# Shaping a nanobody against an HPt domain protein

Our starting design is a nanobody of 118 residues, modelled against a mostly helical surface of an HPt domain-containing protein from Nitrososphaerota. Every structure and outcome we will see is computed, and none is measured.

Target sequence: MGKGILNFMNSLLAGKFAEAERSLERMEKKSKTPEERRVIHALRGLLNAYQLDDRDSLIYRIFMDADPQENAREVLKALELHLKQLDKGSDGYFEAWSFILKNIKSLPIPHRLRAENQEEAS

Starting nanobody: QVQLQESGGGLVQPGGSLRLSCAASGSIRSLISVGWYRQVPGKERELVATIALQAGPAFADSARGRFTISRGNAKNTVYLQMNNLKPEDTAVYYCWSLSLRGGLGETWGQGTQVTVSS

Predicted starting complex, target first:
Amino acid sequence: MGKGILNFMNSLLAGKFAEAERSLERMEKKSKTPEERRVIHALRGLLNAYQLDDRDSLIYRIFMDADPQENAREVLKALELHLKQLDKGSDGYFEAWSFILKNIKSLPIPHRLRAENQEEAS
Amino acid sequence: QVQLQESGGGLVQPGGSLRLSCAASGSIRSLISVGWYRQVPGKERELVATIALQAGPAFADSARGRFTISRGNAKNTVYLQMNNLKPEDTAVYYCWSLSLRGGLGETWGQGTQVTVSS
Repeated sequence: MGKGILNFMNSLLAGKFAEAERSLERMEKKSKTPEERRVIHALRGLLNAYQLDDRDSLIYRIFMDADPQENAREVLKALELHLKQLDKGSDGYFEAWSFILKNIKSLPIPHRLRAENQEEAS
Repeated sequence: QVQLQESGGGLVQPGGSLRLSCAASGSIRSLISVGWYRQVPGKERELVATIALQAGPAFADSARGRFTISRGNAKNTVYLQMNNLKPEDTAVYYCWSLSLRGGLGETWGQGTQVTVSS
């Protein structure tokens, strides 16, 4: 599951949308549990938001604003605080987000940010 | 910073229903979380329900099965549908949001009173 998520995210952030879609479809086809389907749901949301250039979305605020590592840390800290107050054991959606955020340093700079280096990423 | 305004509170008999509304001054899609807390006099605010990371809802145990949280058609509204209300649900209900920027970036509404009494 984790290696598949990283492969998907690498393709997505490189702008290889056809490759990212195929990767997600393979993972979706192999998903068997409700938790795995929650992971797929999270990744599909990321695909849609980034592919459609949804600048209001949280993924754009995390990756495209200055300092993605600091943004990821803030989201993780906030998520951990709130999940403690909820009677939730395992949830694939939040686990997928947590995994991506914990590995954000190993992910490529989003391809649209590179193309927009003359824009205000400060 | 997003500003939040609650409405929909009031007096209701046990077993009744209320729908609370929260209007945000901007899009809630950029928020880490948005949701509802409540406070009984003499106690600390407690979480009722949230929508986190643009995901489906999560609930405190006291709300599970009786309450529903949802987004409105516009990108700036959140609803809390409360069914089968009990006297222990009596509290001031606060809309709450968490955004990026400067630590946790919490924003609270002013609160709306919900009273469940015969």

Residues are numbered sequentially along each chain, without an antibody numbering scheme. Swaps are always in the binder.

Let's see how it sits. In CDR1, R29 forms a salt bridge with target D54, and I32 leans on target L58. In CDR2, A52, A55 and A58 meet the target's F94, Y93 and L86, respectively. From CDR3, L100 nestles among target L58, R61, I62 and V75, while W96 lies against target H82. The framework joins in, with Y37 hydrogen-bonding to that histidine and L47 covering target Q85 and L86. Like charges meet too: binder D61 is near target D87, and binder R101 near target R61.

A script picks the swaps, applying each step to the best design so far.

## Step 1: A55N

A55N ranks lower than the starting design. The binder's small CDR2 alanine rests against target Y93, and asparagine brings a larger, polar group to that spot. The variant cannot be placed reliably, so we can only suspect that the amide fits poorly in this setting. We keep the starting design.

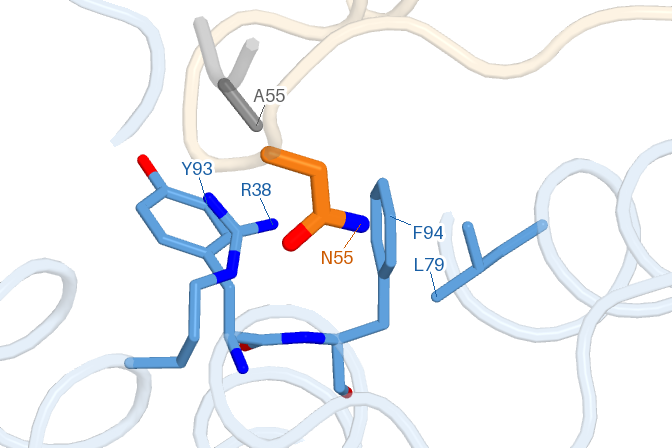
A55N overlaid on the earlier pose near target R38, Y93 and F94, with the old side chain gray, the new one orange and target residues blue. Throughout, dashed lines are the polar contacts of just the one model drawn; the discussion ignores those that don't recur across predictions.

## Step 2: R29S and L104V

With R29S and L104V, the modelled interface improves. In CDR1, serine gives up the salt bridge to target D54 and only brushes that loop. In CDR3, leucine 104 grazes target A78, while the shorter valine finds no lasting partner. These contacts don't explain the gain, but both swaps are carried forward.

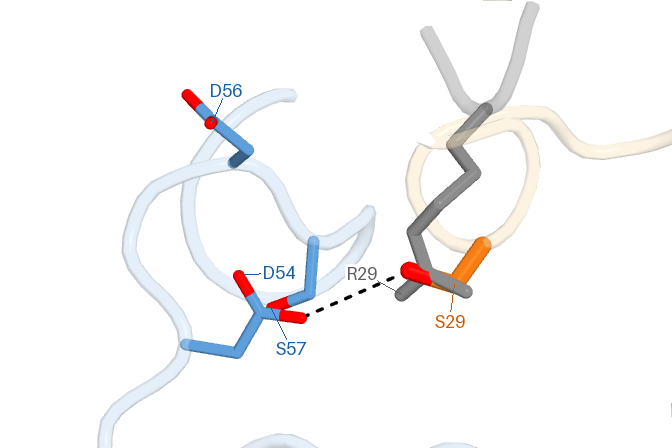
R29S beside target D54, D56 and S57.

## Step 3: A55S, F59L and S99L

Together, A55S, F59L and S99L score far below the best design so far. Binder A55 had been touching target R38 and Y93, with a backbone hydrogen bond to the arginine. Binder F59 paired backbone to backbone with target D87, and S99 in CDR3 skimmed target V75. No dependable pose emerges to tell us which swap matters, and we drop all three.

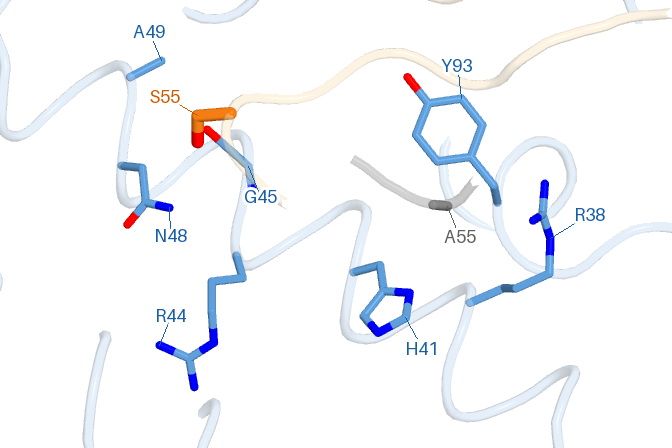
A55S on the earlier pose, near target R38, H41 and Y93.

## Step 4: I32T and L100F

The pair I32T and L100F is predicted to diminish binding. Both original side chains sit in greasy surroundings: I32 against target L58, F94 and W97, and L100 against target I62, V75 and L101. Threonine makes the first smaller and more polar, while phenylalanine makes the second bulkier. Either might spoil the fit, but the new placement is uncertain. Neither stays.

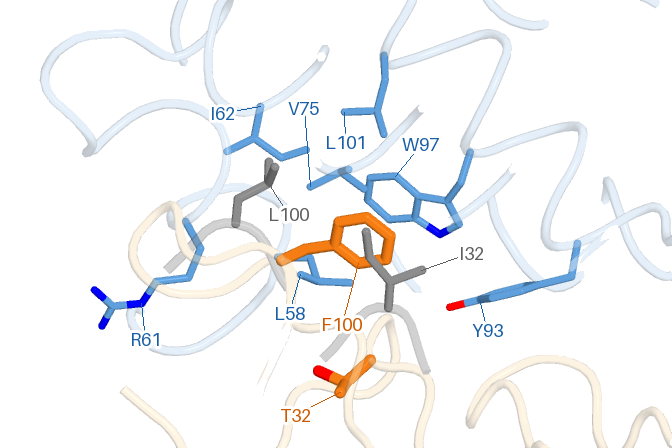
L100F and I32T on the earlier pose, among target L58, I62, V75 and W97.

## Step 5: S30L and G56N

Combining S30L with G56N ranks far lower. Binder S30, in CDR1, has only glancing contact with target D56 and L58. Binder G56, in CDR2, makes a backbone hydrogen bond to target R38. Both swaps add bulk, and leucine puts a nonpolar group beside an acidic loop, but with no trustworthy pose the cause stays open. We discard the pair.

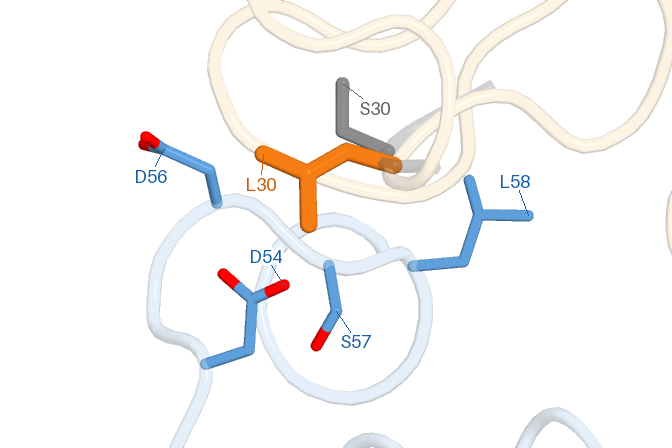
S30L on the earlier pose, beside target D54, D56, S57 and L58.

## Step 6: S29R

S29R is predicted to stabilize the complex. The long, positive side chain restores the salt bridge to target D54, which seems to outweigh a lost contact between binder T50 and target F94. We keep the arginine.

Notice that the best design so far now differs from the start only by L104V. That isolates the valine as helpful, although its contacts don't say why.

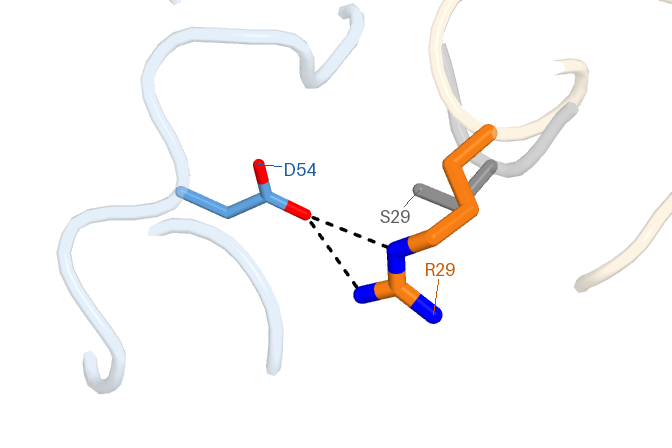
S29R with target D54.

## Step 7: A55N

On this background, A55N scores far below the best design so far. The binder's alanine touches target Y93 and hydrogen-bonds through its backbone to target R38. Once again the asparagine variant has no reliable placement, which suggests that CDR2, as it stands, cannot seat the larger side chain. Alanine stays.

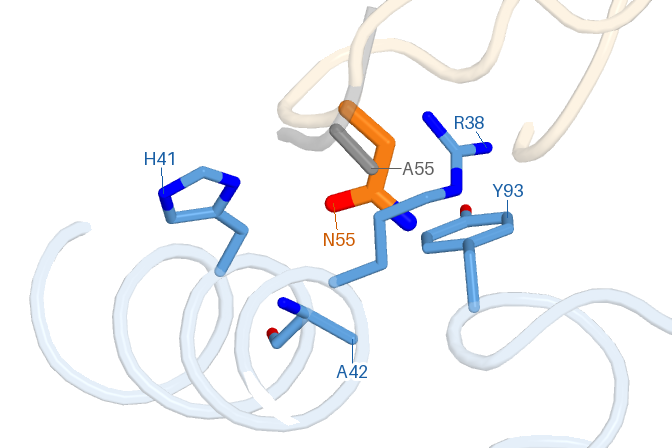
A55N on the earlier pose, near target R38, H41 and Y93.

## Step 8: I32Q

Under I32Q alone, the modelled interface deteriorates sharply. The binder's isoleucine is surrounded by target L58, Y93, F94 and W97. Glutamine would push an amide into that largely nonpolar hollow, probably shedding water without gaining good hydrogen bonds in return. The variant's pose is unresolved, so this is an inference. We retain isoleucine.

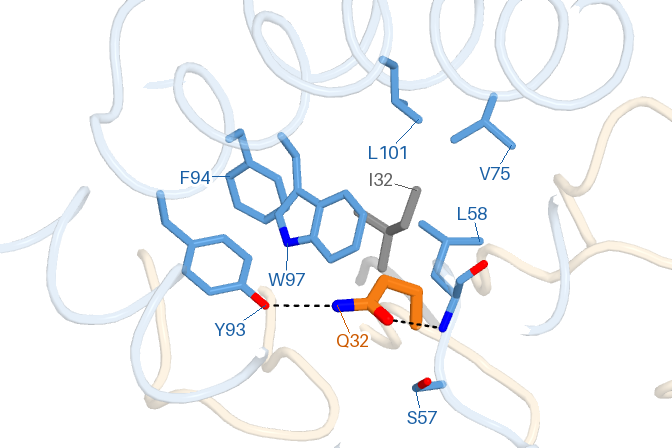
I32Q among target L58, Y93, F94 and W97.

## Step 9: A58H and L100F

A58H with L100F is predicted to destabilize the complex severely. Binder A58 lies lightly against target R38, L86 and D91. Binder L100 is enclosed by target L58, R61, I62, V75 and L101. Two rings may be more than these sites can hold, but the model offers no firm pose to separate their effects. Both are set aside.

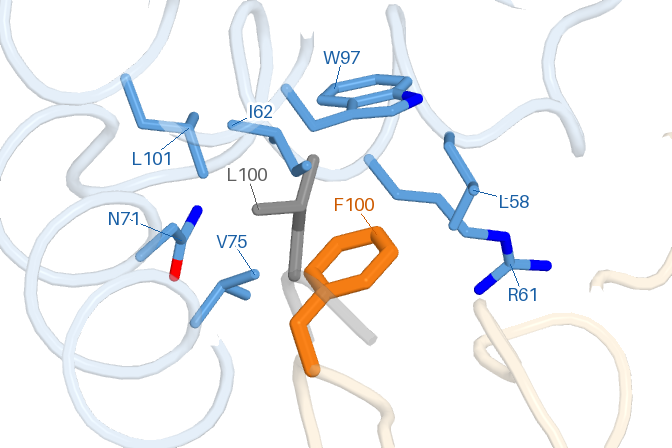
L100F among target L58, R61, I62, V75 and L101.

## Step 10: L100A

By itself, L100A ranks far lower. Alanine's methyl group cannot span the target pocket between L58, I62, V75 and L101 as leucine does, and the complex loses its well-defined arrangement. This single swap suggests that the CDR3 leucine is an anchor, so it remains.

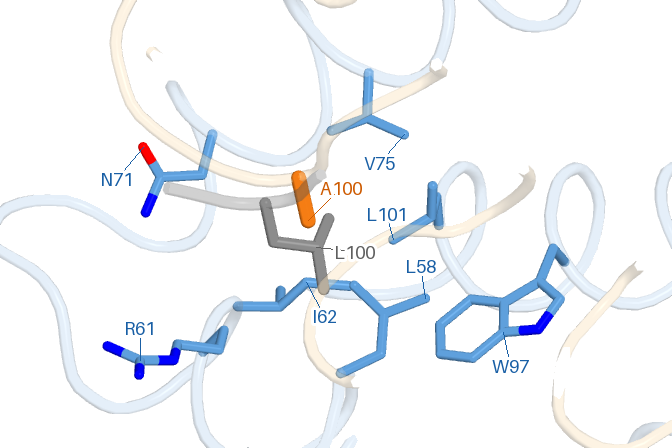
L100A facing target L58, I62, V75 and L101.

## Step 11: Q54T and W96L

Swapping in Q54T and W96L is predicted to diminish binding greatly. Binder Q54, in CDR2, reaches target G45, and binder W96 sets its broad ring against target H82. Both replacements are smaller and could leave gaps, though no convincing pose shows this. We take neither.

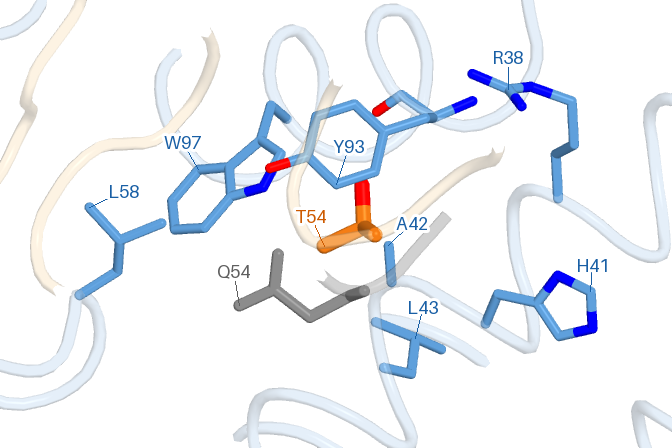
Q54T on the earlier pose, near target H41, A42 and Y93.

## Step 12: Q54V and G103H

The variant with Q54V and G103H scores far below the best design so far. Valine shortens the binder side chain that meets target G45. Histidine adds a ring in CDR3, where glycine just skirts target N71 and E74. Lost reach or lost flexibility could be responsible, but the placement is too uncertain to say. Both swaps go.

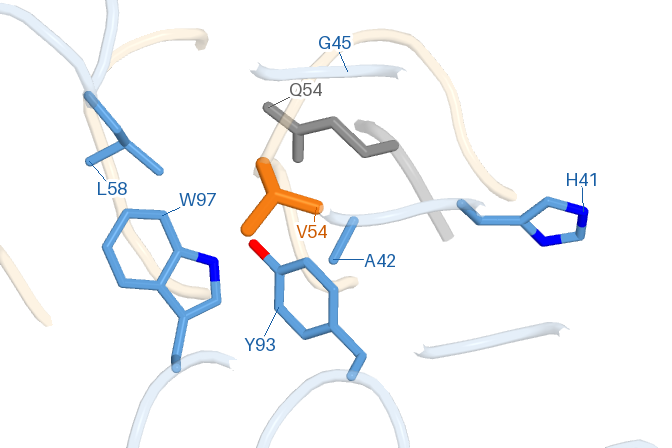
Q54V on the earlier pose, near target H41, G45 and Y93.

## Step 13: A52I, F59M and L100Q

With A52I, F59M and L100Q, the modelled interface deteriorates badly. Binder A52 sits against target Y93, and F59 bonds through its backbone to target D87. Glutamine at 100 makes the anchor polar, a plausible liability beside target I62 and V75. With three swaps and no settled pose, we can't assign blame, and none is kept.

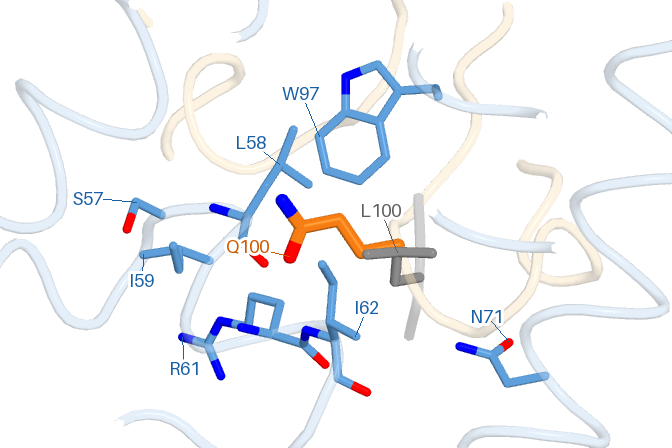
L100Q on the earlier pose, near target L58, R61 and I62.

## Step 14: A55N and G56I

Paired, A55N and G56I are predicted to boost binding strongly. Binder G56 only grazed target R38, whereas isoleucine lies against target K88, Y93 and F94, offering those aromatic rings a nonpolar partner. Binder N55 keeps alanine's contact with target Y93 and its backbone bond to R38, and its amide adds hydrogen bonds to target R38 and H41.

The whole pose shifts. Binder I32 leaves target Y93 and W97, binder S27 reaches target D56, and the backbones of binder R29 and S30 pair with those of target L58 and D56.

Remember that A55N alone ranks far lower on this same background. Adding G56I turns that around, perhaps by seating the loop where the amide finds partners. We haven't seen G56I alone, and we carry both forward.

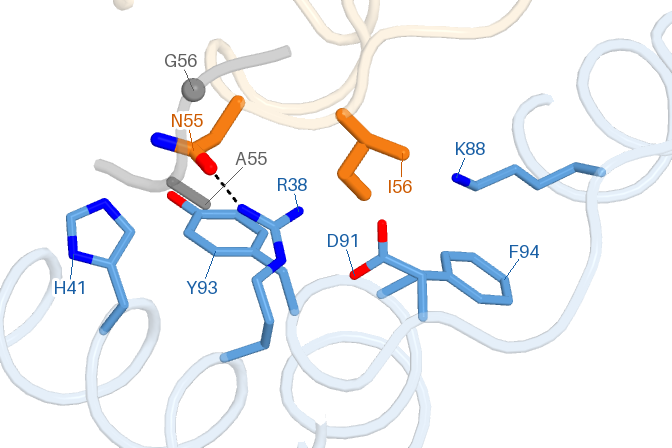
A55N and G56I with target R38, H41, K88, Y93 and F94.

## Step 15: T50L, F59L and G105R

The trio T50L, F59L and G105R scores above the best design so far. In CDR2, threonine 50 touches target L86, and the longer, nonpolar leucine also reaches target H82. Binder position 59 only brushes target L86 before and after, and position 105 in CDR3 has no persistent partner either way.

Elsewhere, binder I56 gains contact with target D91, while binder L53 loses a backbone bond to target Y93. T50L offers the most visible explanation, but it isn't isolated. All three stay.

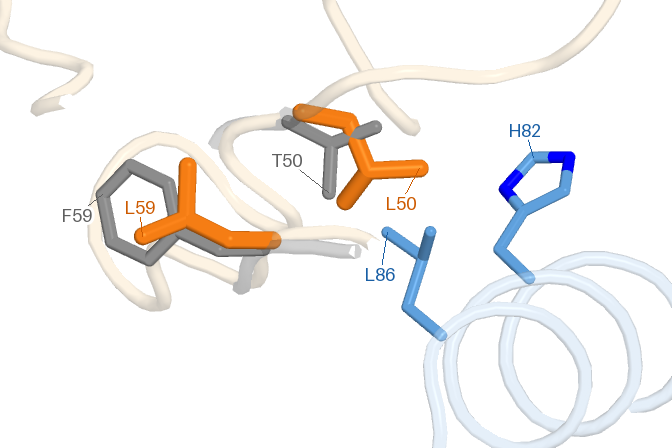
T50L and F59L near target H82 and L86.

## Step 16: L59R, L98F and L100I

Making L59R, L98F and L100I together ranks far lower. Arginine 59 loses leucine's light touch on target L86, while phenylalanine 98 extends from target H82 to A78. Isoleucine 100 keeps target N71 and V75 but lets go of L58, R61 and I62.

Binder I32 also loses target L58, and a new salt bridge from binder R105 to target E74 doesn't rescue the design. Isoleucine branches closer to the backbone than leucine, so poorer filling of the pocket is a plausible cause. We reject the set.

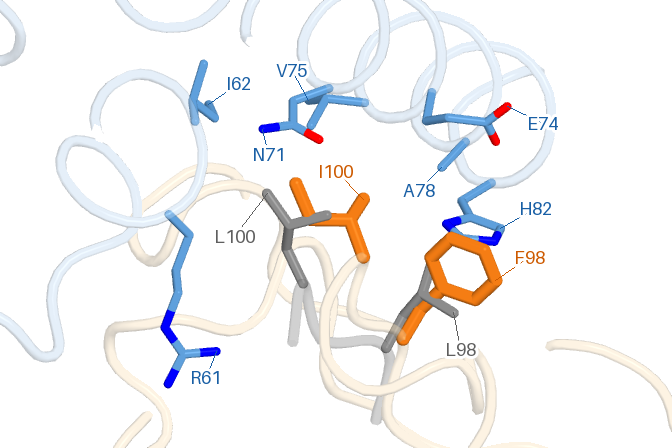
L100I and L98F near target I62, V75, A78 and H82.

## Step 17: I32P and N55P

Introducing I32P and N55P is predicted to destabilize the complex heavily. Binder I32 now rests among target L58, V75 and L79, and N55 hydrogen-bonds to target R38. Proline removes those side chains and a backbone donor at each site, and may distort both loops. No credible pose remains, and we keep neither proline.

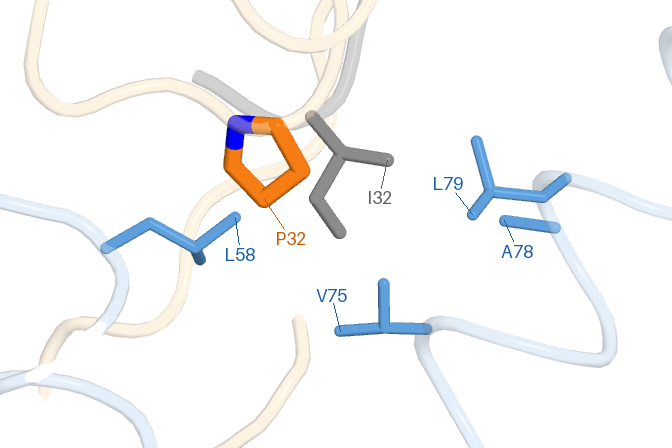
I32P beside target L58, V75, A78 and L79.

## Step 18: L53Y, N55L and P57N

Once L53Y, N55L and P57N are in, the modelled interface deteriorates steeply. Binder L53 fits among target L79, Y93 and W97, but the bigger tyrosine holds none of them. Leucine 55 touches target Y93 and W97 yet cannot make asparagine's side-chain bond to R38. Asparagine 57 loses proline's faint contact with target K88.

The pose moves, and CDR1's backbone bonds to target D56 and L58 break. A poor fit in CDR2 seems to unseat the neighbouring loop too. These swaps are dropped.

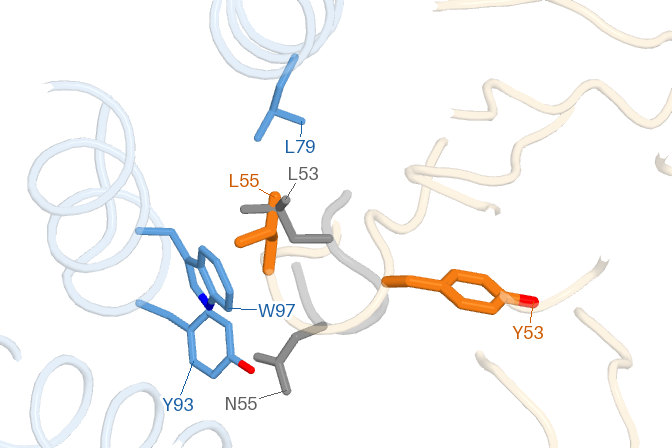
N55L and L53Y near target L79, Y93 and W97, with the old binder laid onto the new pose.

## Step 19: R29S

R29S scores level with the best design so far. Arginine's salt bridges to target D54 and D56 disappear, but serine hydrogen-bonds to D54, still touches D56 and preserves the backbone bond to target L58. The charge helps in step 6, so perhaps CDR1's backbone pairing has since made it dispensable. R29 stays.

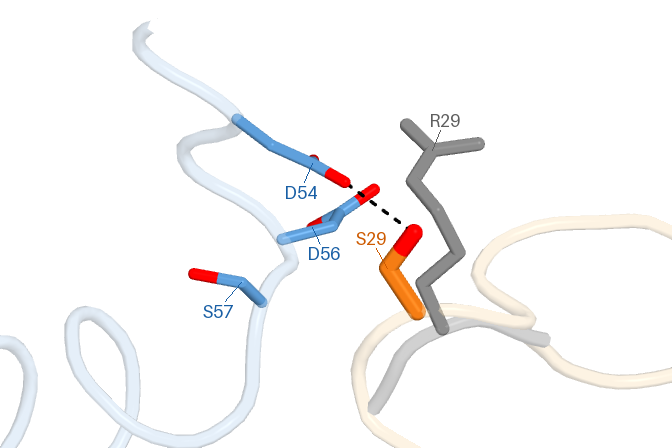
R29S next to target D54, D56 and S57.

## The final design

The overall best is the design from step 15, carrying T50L, A55N, G56I, F59L, L104V and G105R. It ranks far higher than the start, and its interface is predicted with confidence.

Final nanobody: QVQLQESGGGLVQPGGSLRLSCAASGSIRSLISVGWYRQVPGKERELVALIALQNIPALADSARGRFTISRGNAKNTVYLQMNNLKPEDTAVYYCWSLSLRGGVRETWGQGTQVTVSS

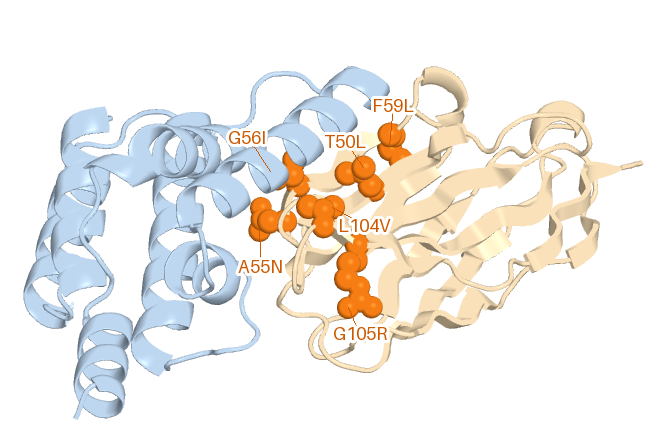
The whole final complex, with the target pale blue, the binder pale orange and side chains that differ from the start as orange spheres.

## What this target wants

The predictions favor well-fitted aliphatic side chains at the core: binder L100 against target L58, I62 and V75, and binder I32 against target L58, V75 and L79. In CDR2, they favor I56 against target Y93 and F94, together with N55 bonding to target R38. Binder L53 beside target W97, and L50, W96 and L98 around target H82, extend the interface, though none is tested singly. Valine is preferred to leucine at binder position 104, for reasons the contacts leave unclear.

At the target's acidic D54 and D56 loop, the final model favors backbone pairing from CDR1, with either arginine or serine at binder position 29.

The predictions argue against shrinking L100, putting glutamine at 32, or introducing N55 while 56 is still glycine. More tentatively, since these swaps come in groups, they also disfavor reshaping L100, tyrosine at 53, and prolines at 32 and 55.